The most distinctive residue of this site is a phenylalanine at the surface of the target, a flat aromatic side chain beside a proline. Around it the surface changes character quickly, from greasy patches to acidic and basic side chains. The target is a predicted nucleic acid-binding protein from Granulicella that contains a PIN domain.

Target sequence: MHDVHPLRVYLDTNVLFSASRSANADFLKFWKLARITPVVSPFVLGEIANHIESADHRSRLDELLRQTATVGDGPIDTIPRGIILVEKDRPILASALFARVDYLVTGDFHHFGHLHNTRVLHLNIVSPRGFLTKYASRLIP

Starting binder, 65 residues: RRRRYSSSAYLLRLYQRNYRNFRRYVRRDERAEEGSGSSDRDRFDELARRVTRYFDRFFKYFEKA

The predicted pose of the binder on its target:
């Protein structure tokens, strides 16, 4: 039973930052998966803008952003009661939930690790490697 | 007479900082793109305006306390 409908995937700051530096070429694969749309919000964009290291880094980031959808940030009370997460990262979870994307991809094992491979409302929360392994068959040659 | 924030004050400042940083990023690219097409700058300007509009909406949510 195969499902080929499009998926929207919210990327945390670390995934976008790593891909834009070319130091982690595996994360560039998020932009090379058939029928999968990388998504960010203003919170992520503002965070990564604070860490631009050079003109070359900026140019790579700009190119990735042309291929990335932007959604609005969501209010914090979008998060169900009982979800344990450090305050500084709640905007990420709230915005992914509010945008109704299919996945939140985060490599922050320290703060998000207890949520990896779980579902909050309709949102699946996964690690970058977990996502790329699951959808390896969609990689465009 | 100032806005009163409880536990949300940290998040408000975090949003303000992130939105300001992105707008500054877009503005600095404007100077560096002298040899490139103006359509790219227009796209980033529109994104900056959308971010500002979303920020205003989040202020409303924080002011309801």
């Amino acid at each position: 039973m195969h499902d080929v409908h499009p998926l929207r995937v919210y990327l945390d700051t670390n995934v976008l930052f790593s891909a834009s530096r070319s130091a982690n070429a595996d994360f560039l694969k998020f932009w090379k998966l058939a029928r999968i749309t990388p998504v960010v919000s203003p919170f992520v964009l503002g965070e990564i803008a604070n860490h631009i290291e050079s003109a070359d880094h900026r140019s790579r980031l700009d190119e990735l952003l042309r291929q990335t959808a932007t959604v609005g940030d969501g209010p914090i009370d979008t998060i169900p009661r009982g979800i344990i997460l450090v305050e500084k990262d709640r905007p990420i979870l709230a915005s992914a939930l509010f945008a109704r994307v299919d996945y939140l991809v985060t490599g922050d094992f320290h703060h998000f690790g207890h949520l990896h491979n779980t579902r909050v409302l309709h949102l699946n929360i996964v690690s970058p490697r977990g996502f790329l392994t699951k959808y390896a068959s969609r990689l465009i040659p | 007479r100032r806005r009163r924030y409880s536990s949300s004050a940290y998040l408000l400042r975090l949003y303000q900082r992130n939105y300001r940083n992105f707008r500054r990023y877009v503005r600095r690219d404007e100077r560096a793109e002298e040899g490139s097409g103006s359509s790219d700058r227009d796209r980033f300007d529109e994104l900056a305006r959308r971010v500002t509009r979303y920020f205003d909406r989040f202020f409303k949510y924080f002011e309801k306390a």

The phenylalanine is the target's Phe43, and its neighbour is Pro42. Nearby lie Leu45 and Glu47; further along, the target's Arg58, Asp62, Leu65 and Arg66 form a charged patch with a greasy member, and Asp73 sits in a loop. The starting binder meets this surface with two helices. Helix 1 carries Leu14, Tyr15 and Asn18 against Phe43, and Tyr25 against the Arg58 and Asp62 region. Helix 2 adds Val51 on Pro42 and Phe58 on Asp73. Every structure and every verdict on binding below is computed, not measured in a laboratory.

The first round tries Asp29Ser + Phe59Ile, and predicted binding is improved. In helix 1, the binder's Asp29 forms a salt bridge with the target's Arg58 but also sits near Asp62, which has the same negative charge. Ser29 gives up the salt bridge and hydrogen-bonds to Asp62 instead. Relief of that repulsion may help. Residue 59, in helix 2, has no steady contact before or after. Both changes enter the working design.

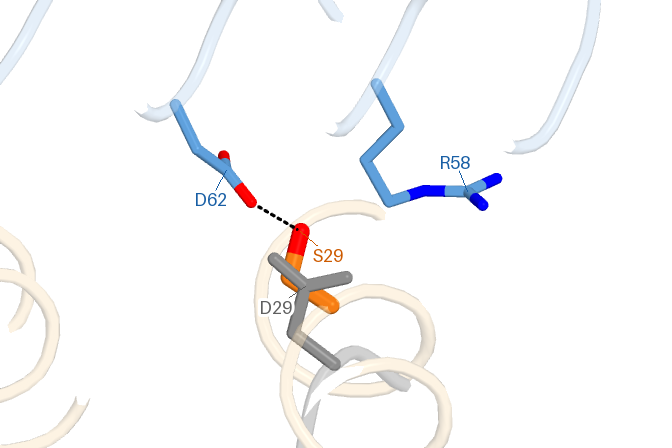
Asp29Ser beside the target's Arg58 and Asp62, with the old side chain gray, the new one orange and the target's residues blue. Dashes in these pictures mark polar contacts in a single prediction; only those that persist from model to model count as bonds in the text.

Next comes Leu14Arg + Tyr54Met, and computed binding goes up by a large margin. Arg14, in helix 1, still packs against Phe43 and Lys88, and adds a salt bridge with the target's Glu47 and a hydrogen bond to the backbone of Lys88. The opposite charges of Arg14 and Glu47 plausibly contribute. In helix 2, Met54 covers the same Pro42, Thr70, Val71 and Gly72 that Tyr54 did. The round can't divide the credit, and both changes are kept.

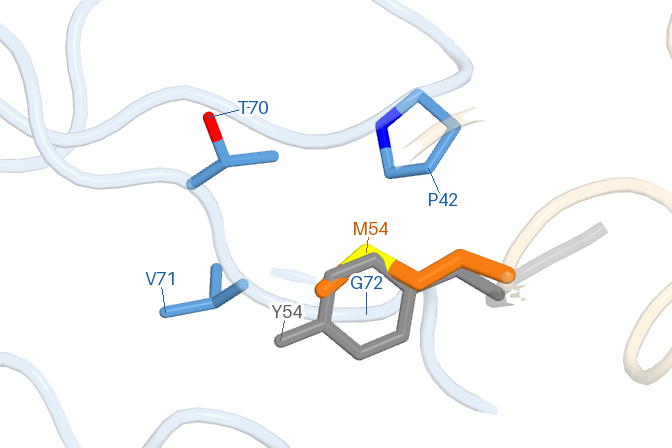
Tyr54Met with the target's Pro42, Thr70, Val71 and Gly72.

The third round makes Leu11Phe + Leu47Ile + Phe55Tyr, which is expected to reduce affinity. Phe11, in helix 1, keeps Ile76, Glu87 and Pro91 and adds Arg90. In helix 2, Tyr55 stays on Pro42 and gains a hydrogen bond to its backbone, but Ile47 has only a faint hold on Leu65, where Leu47 packed properly. That weaker greasy contact may be part of the cost. The working design stands.

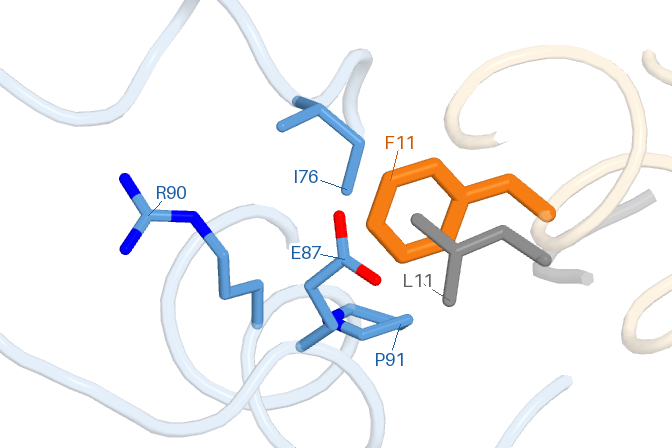
Leu11Phe near the target's Ile76, Glu87, Arg90 and Pro91.

With Asn18Asp + Arg28Tyr, computed binding goes down sharply. Both positions are in helix 1. In the working design, Asn18 packs on Phe43, Gly46 and Glu47, with hydrogen bonds to the backbone of Phe43 and to Glu47, while Arg28 packs on Arg58. An aspartate would bring negative charge towards Glu47, a likely problem. The model offers no trustworthy placement for the variant, so its new contacts can't be read. Neither change is kept.

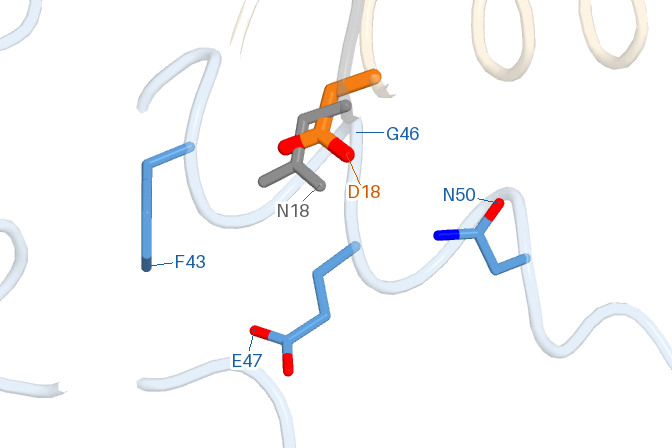
Asn18Asp with the target's Phe43, Gly46, Glu47 and Asn50.

Phe22Asp + Ser29Asp follows, and it too is expected to reduce affinity greatly. Phe22, in helix 1, packs on the target's Leu45, and Ser29 hydrogen-bonds to Asp62. A charged aspartate is probably a poor partner for greasy Leu45. The placement is again too uncertain to show what replaces the old contacts, and the working design is unchanged.

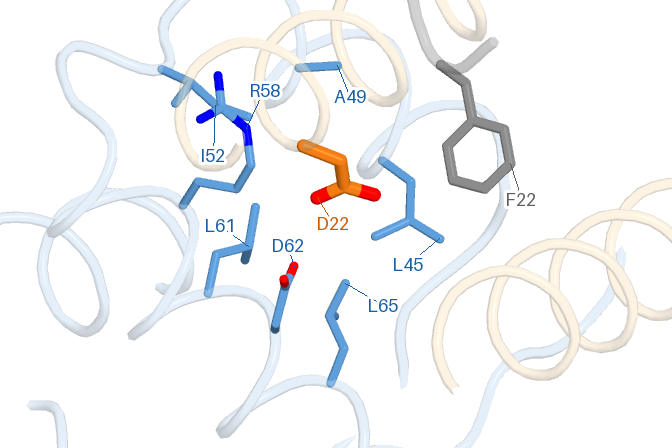
Phe22Asp, laid onto the earlier design's pose, near the target's Leu45, Ala49, Ile52, Arg58, Leu61, Asp62 and Leu65.

In the sixth round, Tyr10Glu + Arg14Ile leaves predicted binding essentially unchanged. At the start of helix 1, Glu10 loses Tyr10's packing on the target's Glu87 and Lys88. Ile14 keeps Phe43 but drops the salt bridge with Glu47 and the hydrogen bond to Lys88's backbone. Elsewhere, the binder's Arg50 gains a hydrogen bond to Thr70, which might offset some of the loss. The earlier design is retained.

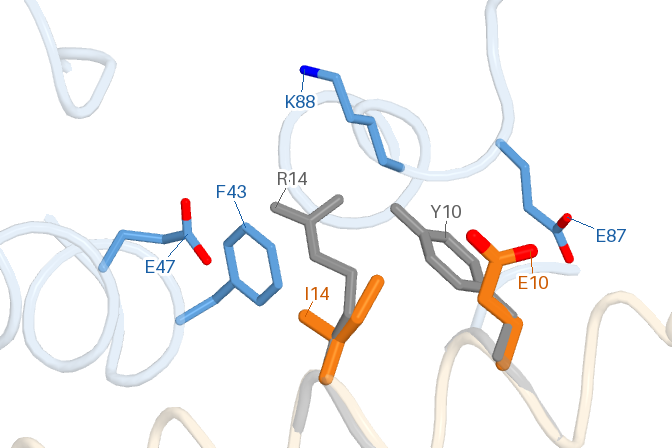
Arg14Ile and Tyr10Glu with the target's Phe43, Glu47, Glu87 and Lys88.

Asn18Asp returns in the seventh round, now as Asn18Asp + Phe58Ala, and predicted binding is strongly reduced. This time the contacts can be read: Asp18 touches only Gly46, losing both hydrogen bonds and the packing on Phe43 and Glu47. Repulsion from Glu47 is a reasonable inference. Ala58, in helix 2, also loses Phe58's packing on Asp73, Gly74 and Pro75, so the blame may be shared. Nothing is carried forward.

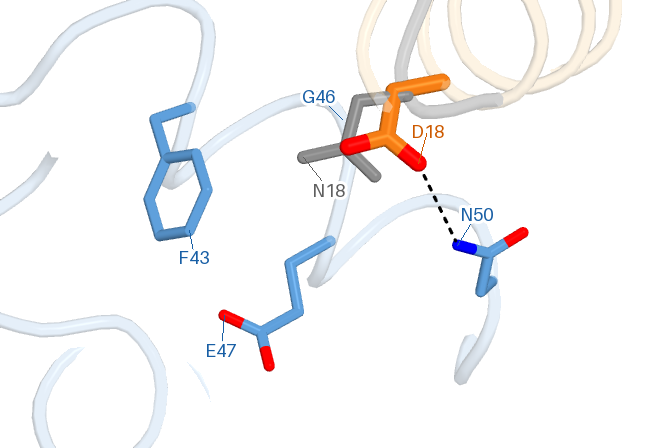
Asn18Asp, in the round with Phe58Ala, near the target's Phe43, Gly46, Glu47 and Asn50.

The next round pairs Phe22Arg + Ser29Tyr, and computed binding goes down by a wide margin. Phe22 again gives up its place on Leu45, this time to a positive charge, and Ser29 its hydrogen bond to Asp62. Charge of either sign seems ill suited to Leu45, though residue 29 changes in both tests. With no dependable pose, the new contacts remain unknown, and the working design holds.

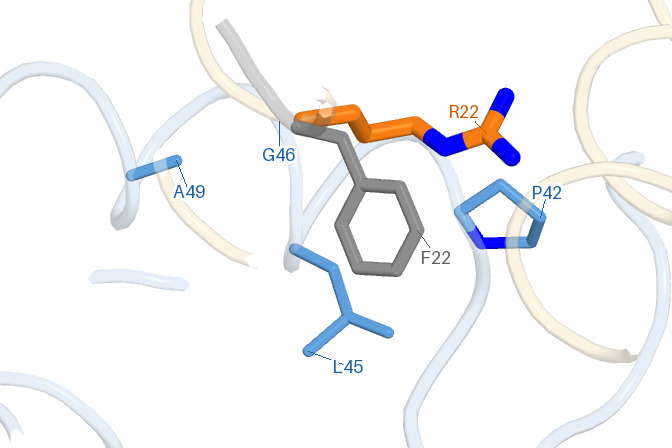
Phe22Arg, laid onto the earlier design's pose, with the target's Pro42, Leu45, Gly46 and Ala49.

Tyr25Arg + Glu33Gln + Leu47Val is expected to reduce affinity severely. Tyr25, in helix 1, packs across Ala49, Ile52, Arg58, Leu61, Asp62 and Leu65 and hydrogen-bonds to Asp62. Glu33 has a salt bridge with Arg66, and Leu47 packs on Leu65. Arginine lacks tyrosine's aromatic ring and would bring positive charge near Arg58, a plausible cost. The variant's pose is unreliable, and all three changes are dropped.

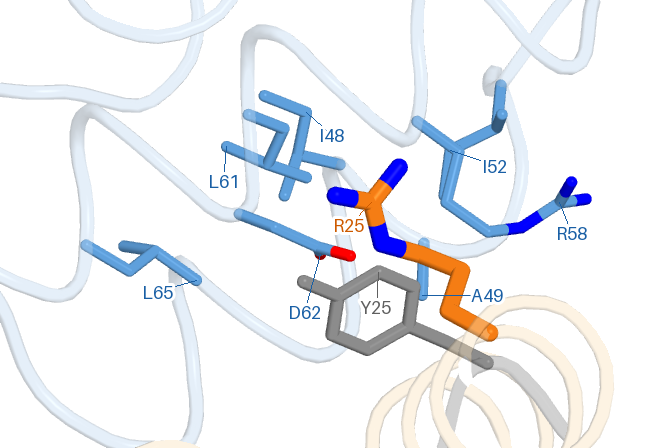
Tyr25Arg, laid onto the earlier design's pose, around the target's Ile48, Ala49, Ile52, Arg58, Leu61, Asp62 and Leu65.

For Arg2Ala + Ser8Arg + Phe58Met, predicted binding is about unchanged. Residues 2 and 8, early in helix 1, have little or no contact either way. Met58 keeps Asp73 but loses Gly74 and Pro75, while the binder's Tyr15 gains packing on Asp73 and a hydrogen bond to it. Those gains may balance the losses. The working design stays as it is.

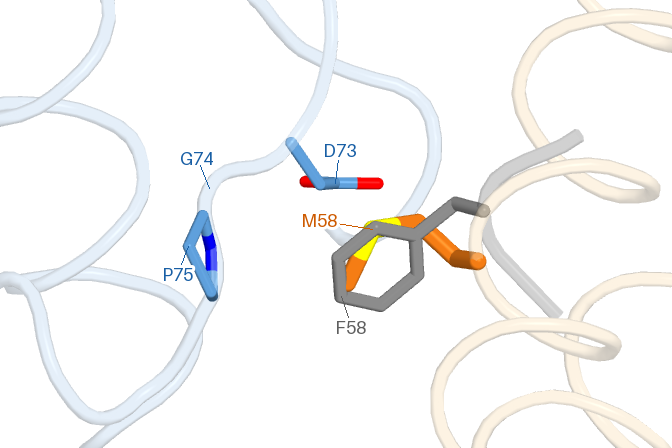
Phe58Met with the target's Asp73, Gly74 and Pro75.

The eleventh round, Ser8Arg + Tyr15Arg + Asn18His, sees computed binding fall steeply. Arg15 gains a salt bridge with Asp73 and a hydrogen bond to Gly74's backbone, but loses Pro91. His18 keeps its packing and its bond to Phe43's backbone, yet loses the one to Glu47. Ser8Arg was part of a neutral set a round earlier, so suspicion falls on the other two. The contacts alone don't explain so large a drop. The changes are set aside.

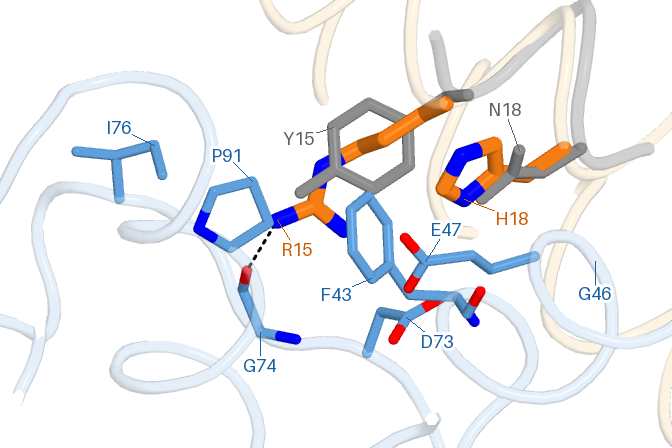
Tyr15Arg and Asn18His near the target's Phe43, Gly46, Glu47, Asp73, Gly74, Ile76 and Pro91.

Tyr25 is changed again in Tyr25Asn + Phe55Gln, and predicted binding is greatly reduced. Asparagine is polar but much smaller than tyrosine and has no ring, so it probably can't cover the same broad surface. Gln55 likewise replaces an aromatic side chain on Pro42. No believable pose emerges to show more, and the working design remains.

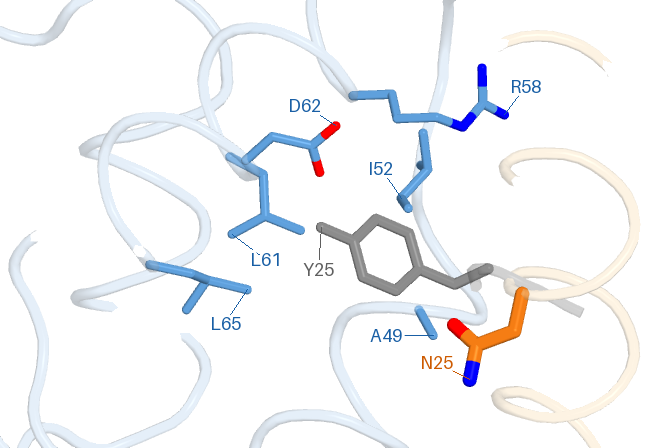
Tyr25Asn, laid onto the earlier design's pose, with the target's Ala49, Ile52, Arg58, Leu61, Asp62 and Leu65.

Arg28Glu + Asp40Leu is expected to reduce affinity strongly. Glu28 forms a salt bridge with the target's Arg58, and Leu40, in helix 2, packs on Leu65 and Arg66. Even so, the binder shifts, losing Arg17's salt bridge with Glu47 and Asn21's packing on Asn50. Removing the negative charge of Asp40 beside Arg66 may hurt. Neither change is adopted.

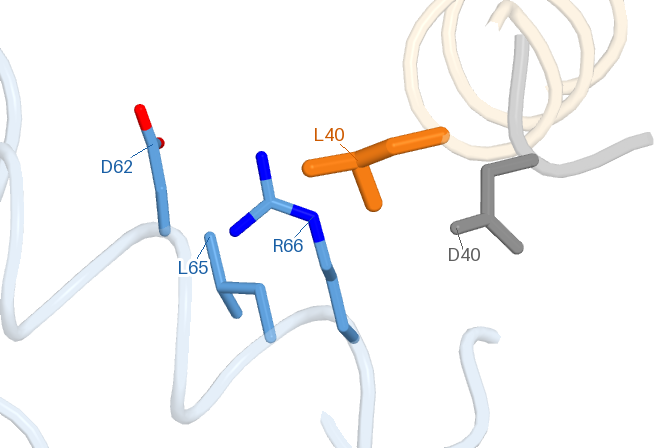
Asp40Leu by the target's Asp62, Leu65 and Arg66, with the old binder laid onto the new pose.

In Tyr5Arg + Met54Leu, computed binding goes down by a large amount. Residue 5 has no steady contact before or after. Leu54 keeps only Gly72, whereas Met54 also reaches Pro42, Thr70 and Val71. Leucine is greasy too, but its shorter side chain seems to cover less here. Met54 stays.

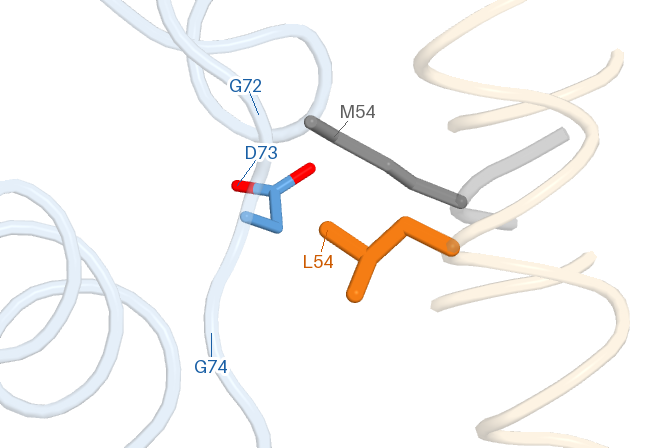
Met54Leu near the target's Gly72, Asp73 and Gly74, with the old binder laid onto the new pose.

The fifteenth round brings Tyr10Arg + Tyr15Gln + Glu33Phe, and predicted binding is improved. Arg10 forms a salt bridge with the target's Glu87, a favorable pairing of opposite charges. Gln15 keeps Phe43, gives up Pro91 and hydrogen-bonds to Asp73. Phe33, late in helix 1, only grazes Asp62 and Arg66, while the binder's Asp40 takes up a salt bridge with Arg66. No single change can claim the gain, and all three join the working design.

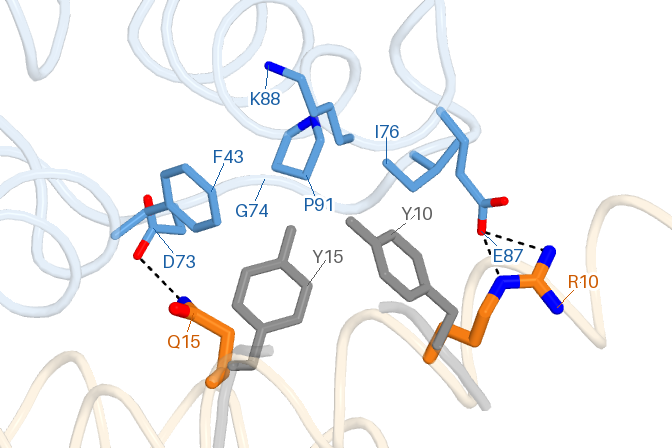
Tyr15Gln and Tyr10Arg with the target's Phe43, Asp73, Gly74, Ile76, Glu87, Lys88 and Pro91.

Asn21Gly + Arg28Glu leaves predicted binding much as it was. Gly21, in helix 1, has only a slight touch on Ala49 and Asn50, but Asn18 gains a hydrogen bond to Asn50, which may compensate. Glu28 still packs on Arg58. The working design is not replaced.

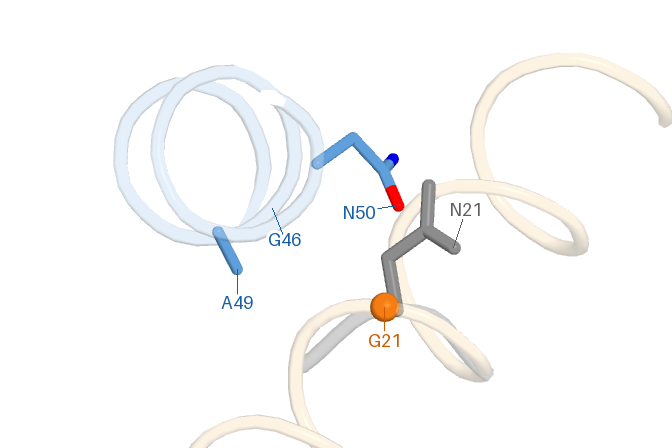
Asn21Gly beside the target's Gly46, Ala49 and Asn50.

With Arg14Pro + Asn18Gln + Arg43Met, computed binding drops heavily. Pro14 keeps Phe43 but loses the salt bridge with Glu47 and the bond to Lys88's backbone. Gln18 now hydrogen-bonds to Glu47's backbone instead of its side chain, and Met43 still packs on Arg66. Proline generally disrupts a helix, a likely contributor. All three changes are left out.

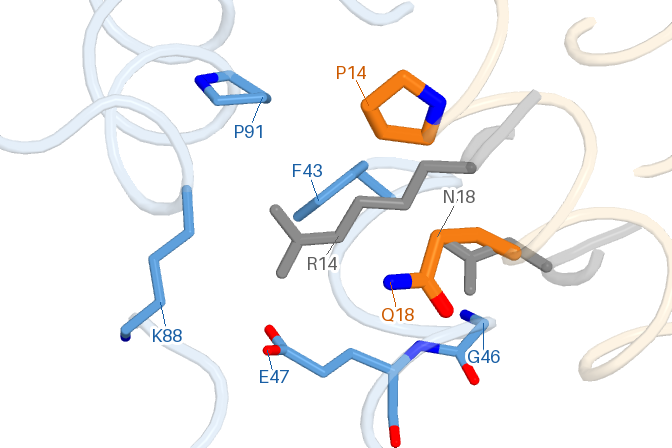
Asn18Gln and Arg14Pro with the target's Phe43, Gly46, Glu47, Lys88 and Pro91.

Val51Phe + Phe55Leu is also expected to reduce affinity by a wide margin. In helix 2, Val51 packs on Pro42, Leu45 and Thr70, and Phe55 on Pro42. The larger Phe51 may not fit in Val51's place, but the pose is too uncertain to confirm this. The working design stands.

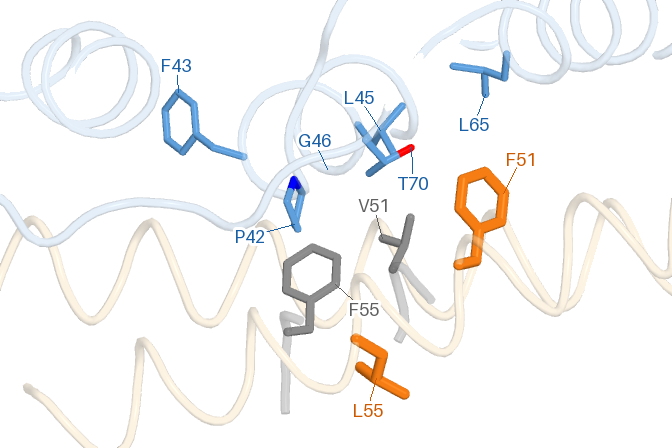
Val51Phe and Phe55Leu near the target's Pro42, Phe43, Leu45, Gly46, Leu65 and Thr70.

The best design is therefore the one from the fifteenth round, with Tyr10Arg, Leu14Arg, Tyr15Gln, Asp29Ser, Glu33Phe, Tyr54Met and Phe59Ile relative to the start. Its computed binding is far better than the starting binder's.

Best design: RRRRYSSSARLLRRQQRNYRNFRRYVRRSERAFEGSGSSDRDRFDELARRVTRMFDRFIKYFEKA

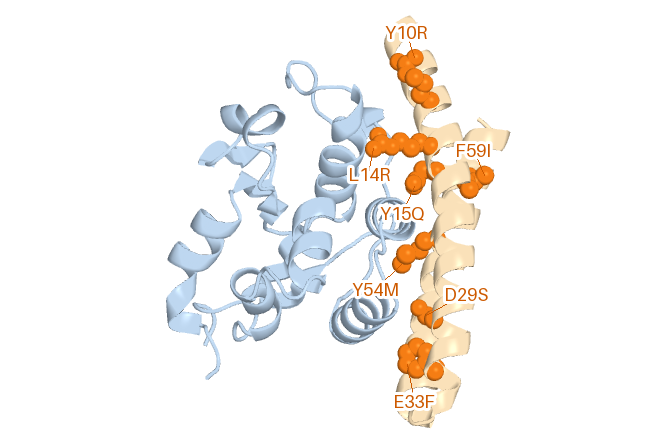
The whole final complex, target pale blue and binder pale orange, with side chains that differ from the start shown as orange spheres.

What does this target want from a binder? The predictions favor asparagine at 18, facing Glu47: aspartate, histidine and glutamine all lose its hydrogen bond to that side chain wherever the pose can be read, and every set containing them fares far worse. They favor a greasy aromatic at 22 for Leu45, with charge avoided, and tyrosine at 25, whose ring and hydroxyl suit the mixed patch around Asp62. In helix 2 they favor methionine at 54, leucine at 47, valine at 51 and phenylalanine at 55, all greasy contacts. These changes came in company, so each lesson is a strong hint, not proof.

Charge matters at the edges. Arginine at 10 can pair with Glu87, and aspartate at 40 with Arg66. Arginine at 14 can pair with Glu47, though isoleucine there was tolerated in one combination; proline is best avoided. At 15, glutamine is favored over arginine, and at 29, serine over aspartate beside Asp62. Positions 21, 28 and 58 look more forgiving, since glycine, glutamate and methionine there each appear in a set that holds its level.